The target was a bacterial SUI1 domain-containing protein.

Target sequence: MSDRPVYSTDPDWGKPGTPRQPEPVRLCFARGAKGSGVTRMERLVMHPTHKDRMLSALKKHLGCGGTLKDGSFEFQGDHRDKLEKYLLGQGYKVRRVGG

Starting nanobody, numbered sequentially along its chain: QVQLQESGGGLVQPGGSLRLSCAASGFNLSNYAMYWVRQAPEKGLEWVSTIIQLIDVSYYKDSVKGRFTVSRDNAKNTLYLQMNSLKPEDAAQYYCARLFVSRDTGEEYLLRGQGTQVTVSS

Co-folded model of the target and the binder:
């Protein structure tokens, strides 16, 4: 008998430590030549110092180059699947856009 | 199979300390935000703390801030809650939890273990 997910509707349990987002985090991929391209991660609401930490951690995890400009992340290559999984695991809602 | 197992609870006097453990299996703790929550008898779940391991940031409910510290040991895939200066109002069943968000609906669910009991008595 395995444990099952527990759905909580208790208002007091809230998640004040979870980053608050007015909209889902946006992921898109802009294709370049010969299978190259960049993955953009936008609309993440987070203190700038936490974004710097996230950039460094994700570059290492994804094994790619990346930058942070105007609050949005850009990573070399198509990493939409990996990024979506990580964002969902951190409690963010995600929307893939564009193409 | 994804599982969480809490341990380290017990009976302590007010002002005492306990260290709770949460052993995770089937997933890597560092890839998920993890939560400590608690439930007193006949009450709902109450959030205690969050650790966002990807960026190494921790948050706490105001009433426990300064007294509780969440930490992790990645080699053991284990989350800890160090509880100091315990008060009678901290008595509860404590659970660690992983948030599960449905991609399709955006609904949030908690995966938790069986919990560990903390009793604070004078």
């Amino acid at each position: 008998m395995s444990d099952r997910p527990v759905y909580s509707t208790d208002p007091d349990w809230g998640k004040p430590g979870t980053p608050r987002q007015p909209e889902p985090v946006r992921l898109c991929f802009a294709r370049g030549a010969k299978g190259s391209g960049v993955t953009r991660m936008e609309r993440l609401v987070m203190h700038p110092t936490h974004k710097d930490r996230m950039l460094s951690a994700l570059k290492k995890h994804l094994g790619c180059g990346g930058t942070l400009k105007d609050g949005s992340f850009e990573f070399q290559g198509d990493h939409r699947d990996k990024l979506e999984k990580y964002l969902l695991g951190q409690g963010y809602k995600v929307r893939r856009v564009g193409g | 199979q994804v599982q969480l197992q809490e341990s380290g609870g017990g009976l302590v006097q007010p002002g005492g300390s306990l260290r709770l453990s949460c052993a995770a299996s089937g997933f890597n703790l560092s890839n998920y935000a993890m939560y400590w929550v608690r439930q007193a008898p006949e009450k709902g779940l109450e959030w205690v703390s969050t650790i966002i391991q990807l960026i190494d940031v921790s948050y706490y409910k105001d009433s426990v801030k300064g007294r509780f510290t969440v930490s992790r040991d990645n080699a053991k895939n284990t989350l800890y809650l160090q509880m100091n200066s315990l008060k009678p109002e901290d008595a509860a069943q404590y659970y660690c939890a992983r948030l599960f968000v449905s991609r399709d609906t955006g609904e949030e669910y908690l995966l938790r273990g069986q919990g560990t009991q903390v009793t604070v008595s004078s």

Every structure and binding outcome here was predicted by computer rather than measured.

## Round 1

We began with Y32S+Y59F, which was expected to leave affinity about the same. In the binder's CDR1, Tyr32 had rested against target Gly89, whereas serine only grazed Gln90. In CDR2, position 59 lost its hydroxyl and traded target Gly17 for His50. Gains and losses may have balanced, and the starting design remained the running best.

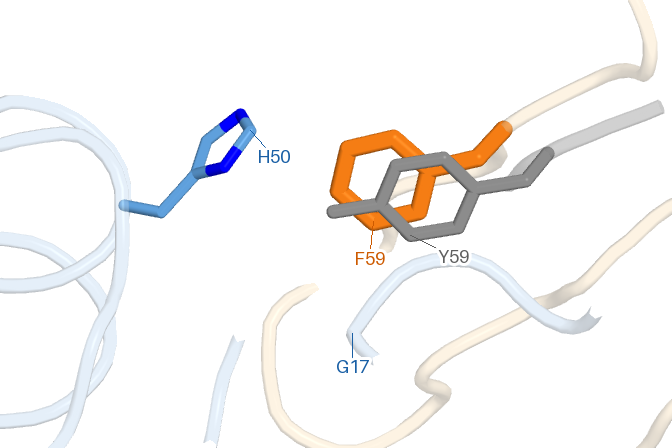
Here is Y59F, with the old side chain gray, the new one orange, and target Gly17 and His50 blue. These views use one predicted model apiece and draw its polar contacts as dashes; the text counts only contacts that most of the models share.

## Round 2

Y59F+L99D was expected to reduce affinity. Leu99 in CDR3 had lain against target Gly91, but the variant could not be placed reliably. Burying a charged aspartate there was a plausible cost, though it was not tested alone.

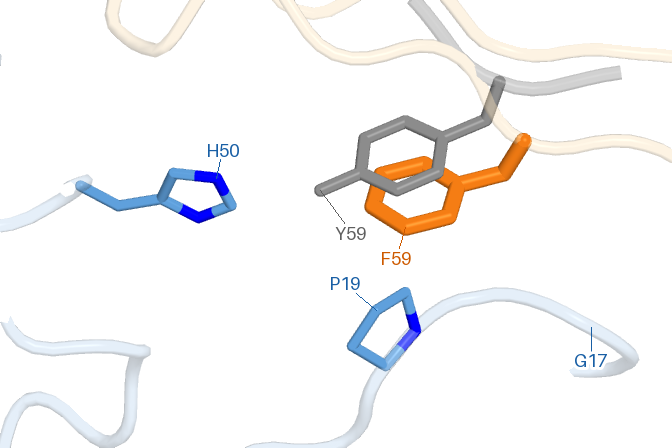
Y59F appears with target Gly17, Pro19 and His50.

## Round 3

Next came A33R, which was expected to enhance affinity and became the running best. Like alanine, this CDR1 arginine made a backbone hydrogen bond with target Gly89. In a shifted pose, it also reached target Pro19 and bonded to the backbone of Gly17 and Gln90. A long hydrogen-bond donor probably suited the carbonyls of these two target segments.

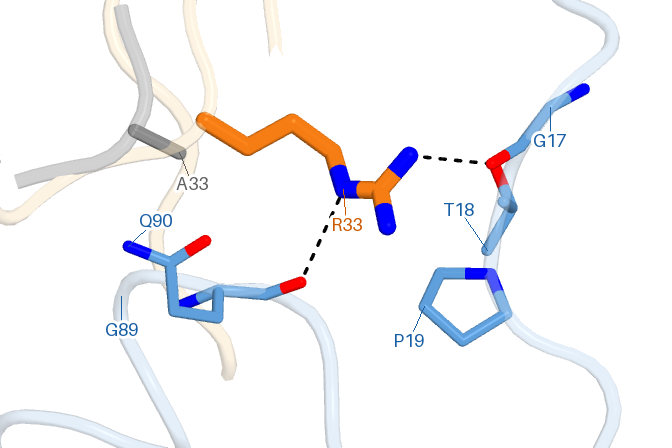
A33R is shown among target Gly17, Pro19, Gly89 and Gln90.

## Round 4

With Arg33 carried forward, R103E+L110Q was expected to reduce affinity. In CDR3, Arg103's salt bridge to target Glu84 gave way to two neighboring negative charges. Binder Leu110 had leaned on target Trp13, which the more polar glutamine hardly reached. Either loss could have mattered.

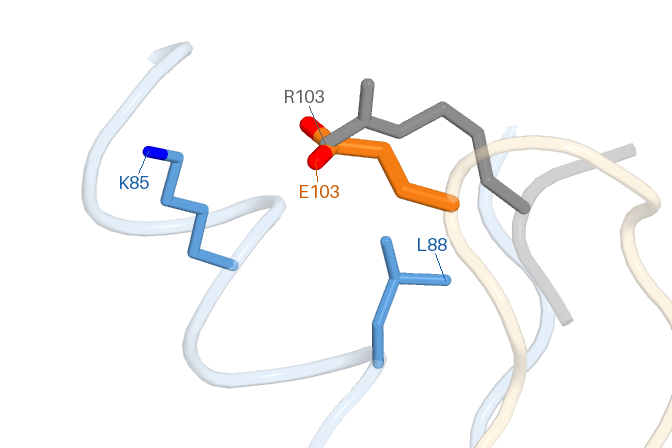
R103E appears near target Lys85 and Leu88, with the old binder laid onto the new pose.

## Round 5

For R33L+R103L, a large reduction in affinity was expected. No dependable pose emerged, but leucine's side chain could supply neither binder Arg33's hydrogen bonds to the target backbone nor Arg103's charge opposite target Glu84.

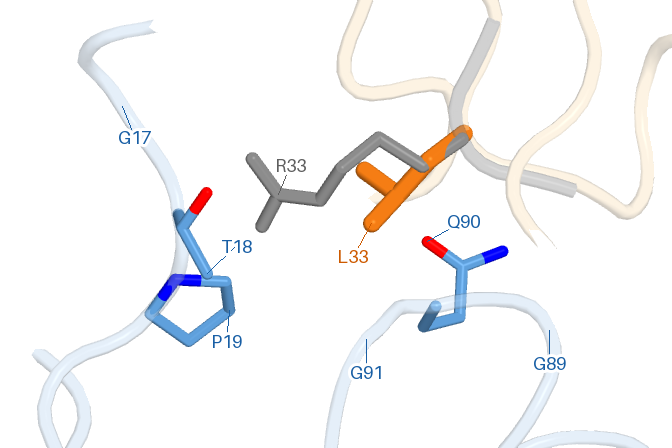
R33L is overlaid on the earlier pose, beside target Gly17, Pro19 and Gln90.

## Round 6

R33S+I55D was expected to reduce affinity sharply, and its pose was uncertain. Serine was presumably too short to replace binder Arg33. Aspartate, meanwhile, put a charge where CDR2's hydrophobic Ile55 had met His50 on a target helix.

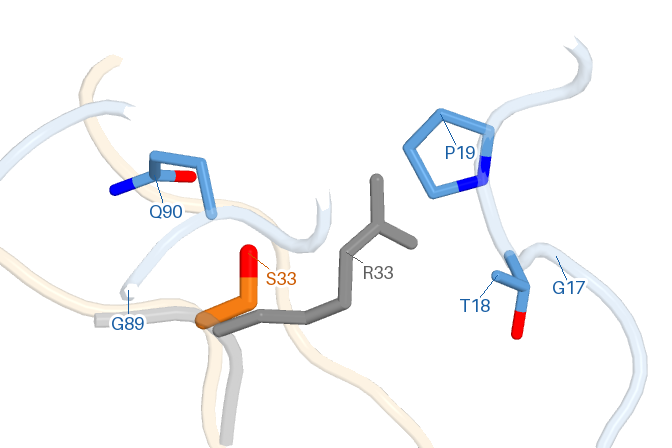
R33S is set on the earlier pose, with target Gly17, Pro19 and Gln90.

## Round 7

Affinity was expected to fall steeply with R33H+F100M. The variant had no trustworthy placement. Since CDR3's Phe100 had only brushed target Leu88, losing binder Arg33's reach was a tempting explanation, but the pair left the blame unresolved.

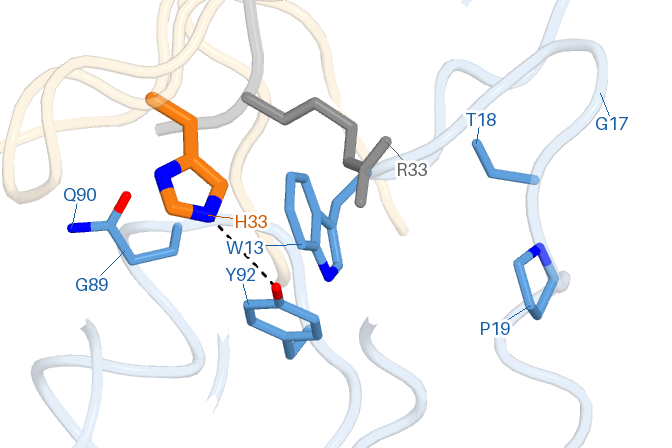
Around R33H are target Trp13, Gly17, Pro19, Gln90 and Tyr92.

## Round 8

I55T+L111V was expected to reduce affinity greatly, with no reliable pose to inspect. Binder Ile55 had contacted target His50 and Arg53, while Leu111 in CDR3 had no steady partner. That pointed tentatively to the smaller, more polar threonine.

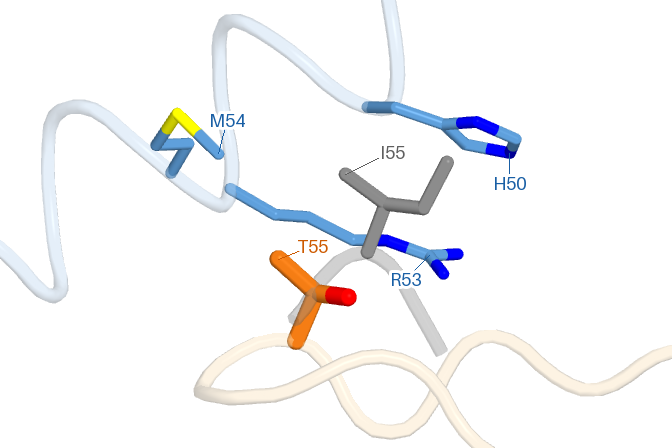
I55T is drawn with target His50, Arg53 and Met54.

## Round 9

With N31T+R103Y, the expectation was much reduced affinity. Asn31 in CDR1 had touched target Tyr86 and Gln90, and tyrosine could not preserve binder Arg103's salt bridge to target Glu84. The new arrangement was too uncertain to say more.

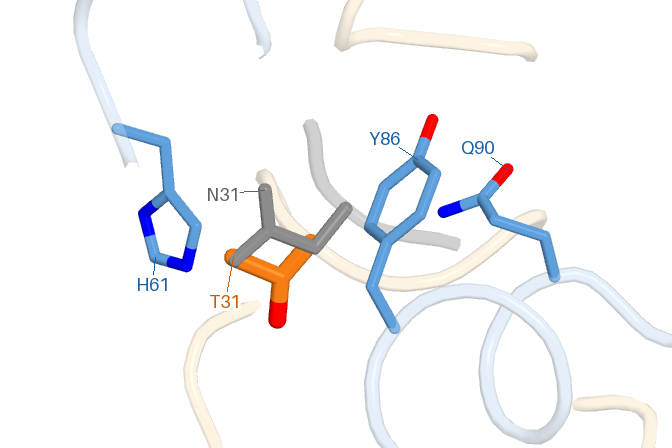
N31T is seen beside target His61, Tyr86 and Gln90.

## Round 10

The single change F100L was expected to reduce affinity. Binder Phe100's faint touch on target Leu88 became no steady contact, while other binder residues gained contacts with target Val6 and Tyr7. The contacts did not explain this result.

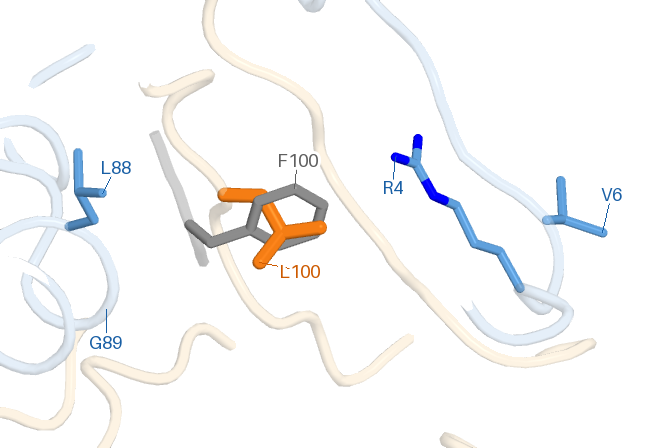
F100L appears with target Arg4, Val6, Leu88 and Gly89.

## Round 11

L54F+E108R was expected to enhance affinity greatly, and both changes joined Arg33 in the running best. In CDR2, Leu54 had touched target Met54 and Tyr86; the broader phenylalanine spread across Met46, His50, Arg53, Met54 and Gln90. In CDR3, Glu108 had only skimmed target Lys15 and Thr18, whereas arginine donated hydrogen bonds to the backbone of Pro19 and Gly91. Both looked useful, but this round could not divide the credit.

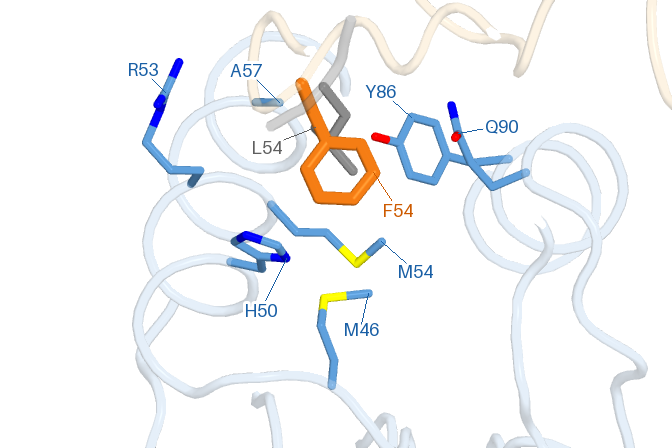
L54F is shown amid target Met46, His50, Arg53, Met54, Tyr86 and Gln90.

## Round 12

On that background, I52Y was expected to reduce affinity. Ile52 in CDR2 had sat against target Gly17, while tyrosine met Lys15 in a shifted pose. Binder Arg33 lost its bond to target Gly17, and binder Phe54 lost target His50 and Arg53. The ring may have been too bulky.

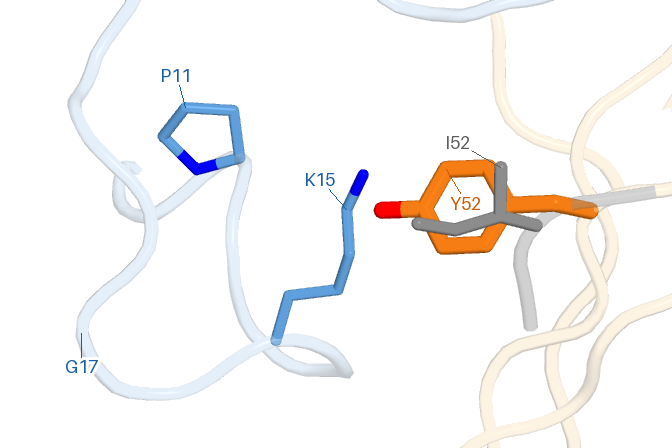
I52Y is pictured with target Pro11, Lys15 and Gly17.

## Round 13

I55T+L111V returned on the newer running best and was again expected to reduce affinity severely. Binder Thr55 kept target His50 but lost Arg53, and Val111 gave up leucine's contacts with target Pro5 and Tyr7. The pose moved, costing binder Arg33 its bonds to the backbone of target Gly89 and Gln90. Trimming these side chains may have unseated the wider interface.

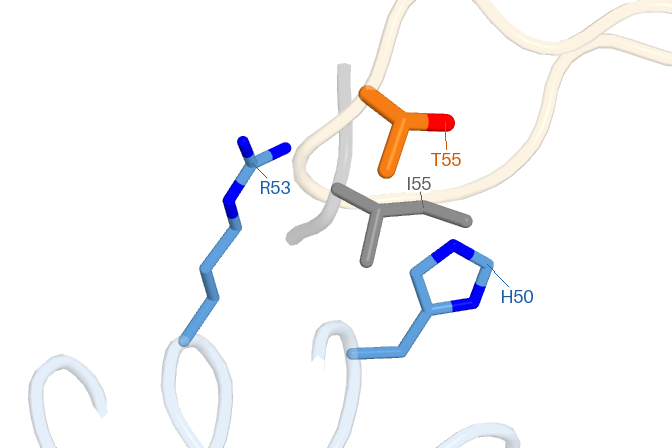
This view shows I55T with target His50 and Arg53.

## Round 14

A large drop in affinity was expected from I55H+L99S. Binder His55, like threonine, retained target His50 without Arg53. Binder Leu99's contact with target Gly91 dwindled to serine's light touch along Gly89 to Gly91. Both sites seemed to prefer hydrophobic bulk, although neither change was isolated.

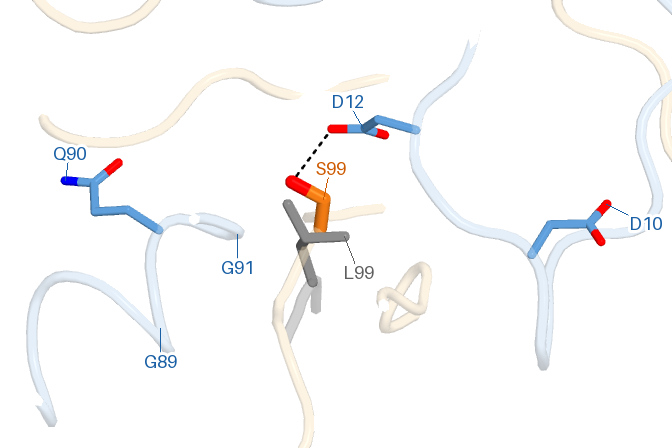
L99S appears with target Gly89, Gln90 and Gly91.

## Round 15

N31L+F100G was expected to enhance affinity, and the pair entered the running best. Binder Leu31 kept asparagine's contacts with target Tyr86 and Gln90 and added His61, plausibly fitting well against the two rings. Binder Gly100 gave up phenylalanine's contact with target Tyr7 and scarcely met Leu88. Meanwhile, binder Arg33 gained hydrogen bonds to target Gln90 and Tyr92. Better packing, a more flexible CDR3, or both could have contributed.

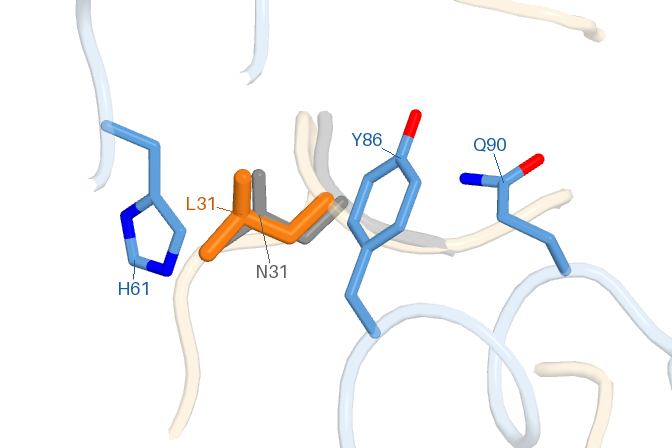
N31L is drawn beside target His61, Tyr86 and Gln90.

## Round 16

Reduced affinity was expected for L31I+L99V. Both binder positions kept their partners, and Val99 added target Gln90. Yet binder Arg33 lost its new bonds to target Gln90 and Tyr92. Side chains branching closer to the backbone may have disturbed its alignment.

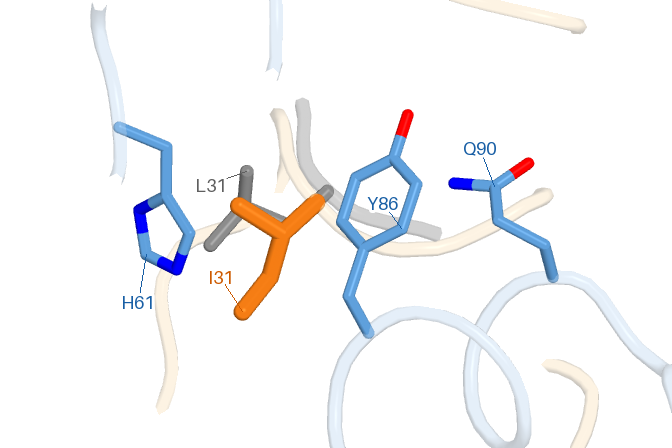
L31I is shown with target His61, Tyr86 and Gln90.

## Round 17

R108I alone was expected to reduce affinity sharply. Binder Arg108 had bonded to the backbone of target Pro19 and Gly91; isoleucine, with no side-chain donor, merely grazed Gly91. The pose shifted and binder Arg33 lost several contacts, suggesting that the two arginines held the arrangement together.

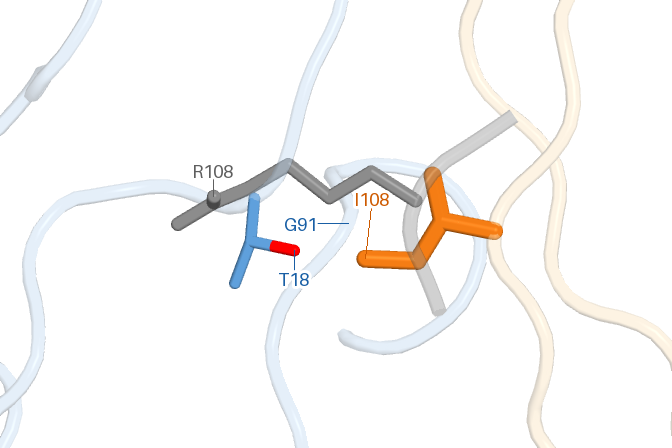
R108I appears near target Thr18 and Gly91, with the old binder laid onto the new pose.

## Round 18

The reversal F54L was expected to reduce affinity greatly. Leucine touched target Met54, Ala57 and Tyr86 but lost the ring's contacts with Met46, His50, Arg53 and Gln90. This isolated the value of binder Phe54, probably its broad coverage of the helix surface.

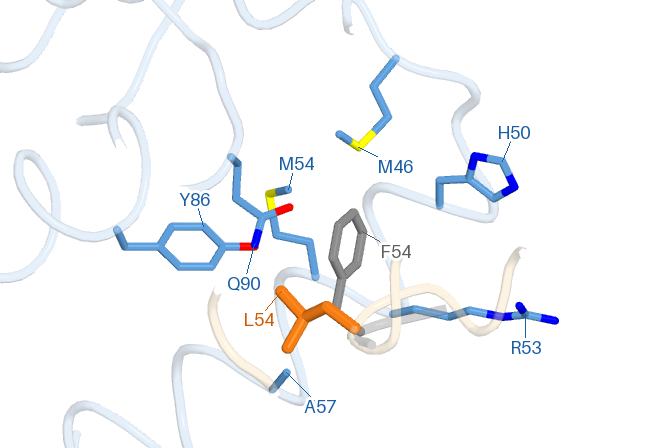
F54L is seen among target Met46, His50, Arg53, Met54, Ala57, Tyr86 and Gln90.

## What the predictions favored

The best design overall came from round 15 and carried N31L+A33R+L54F+F100G+E108R. Together, these changes were expected to enhance affinity greatly over the start.

Final sequence: QVQLQESGGGLVQPGGSLRLSCAASGFNLSLYRMYWVRQAPEKGLEWVSTIIQFIDVSYYKDSVKGRFTVSRDNAKNTLYLQMNSLKPEDAAQYYCARLGVSRDTGERYLLRGQGTQVTVSS

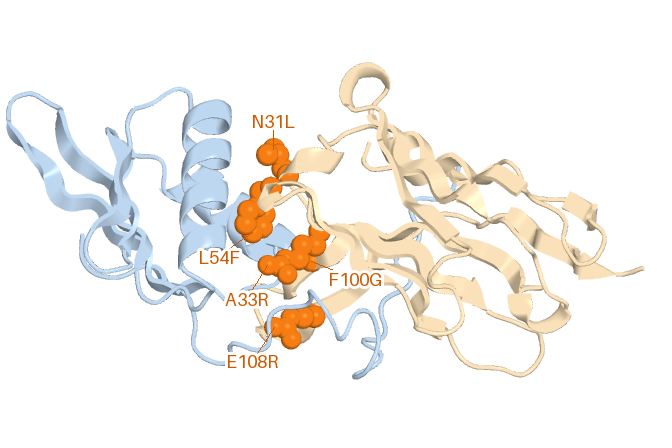
The whole complex shows the target in pale blue and the binder in pale orange, with side chains that differ from the start as orange spheres.

So what did this target want? The predictions favored long hydrogen-bond donors at binder positions 33 and 108, where arginines reached the target backbone at Gly17, Pro19, Gln90 and Gly91. They also favored an aromatic ring at binder position 54, against the target helix bearing His50, Arg53 and Met54. Single changes supported all three choices.

Paired changes gave less direct support to hydrophobic Leu31, Ile55, Leu99 and Leu110 in the binder, and to a positive charge at 103 opposite target Glu84. Binder position 100 stayed ambiguous, since glycine was only tested alongside Leu31.

The predictions argued against shortening the key arginines, facing target Glu84 with another acid, putting polar residues at the hydrophobic contacts, or placing a bulky tyrosine at binder position 52. Even conservative swaps were disfavored when Arg33's hydrogen bonds were lost along with them.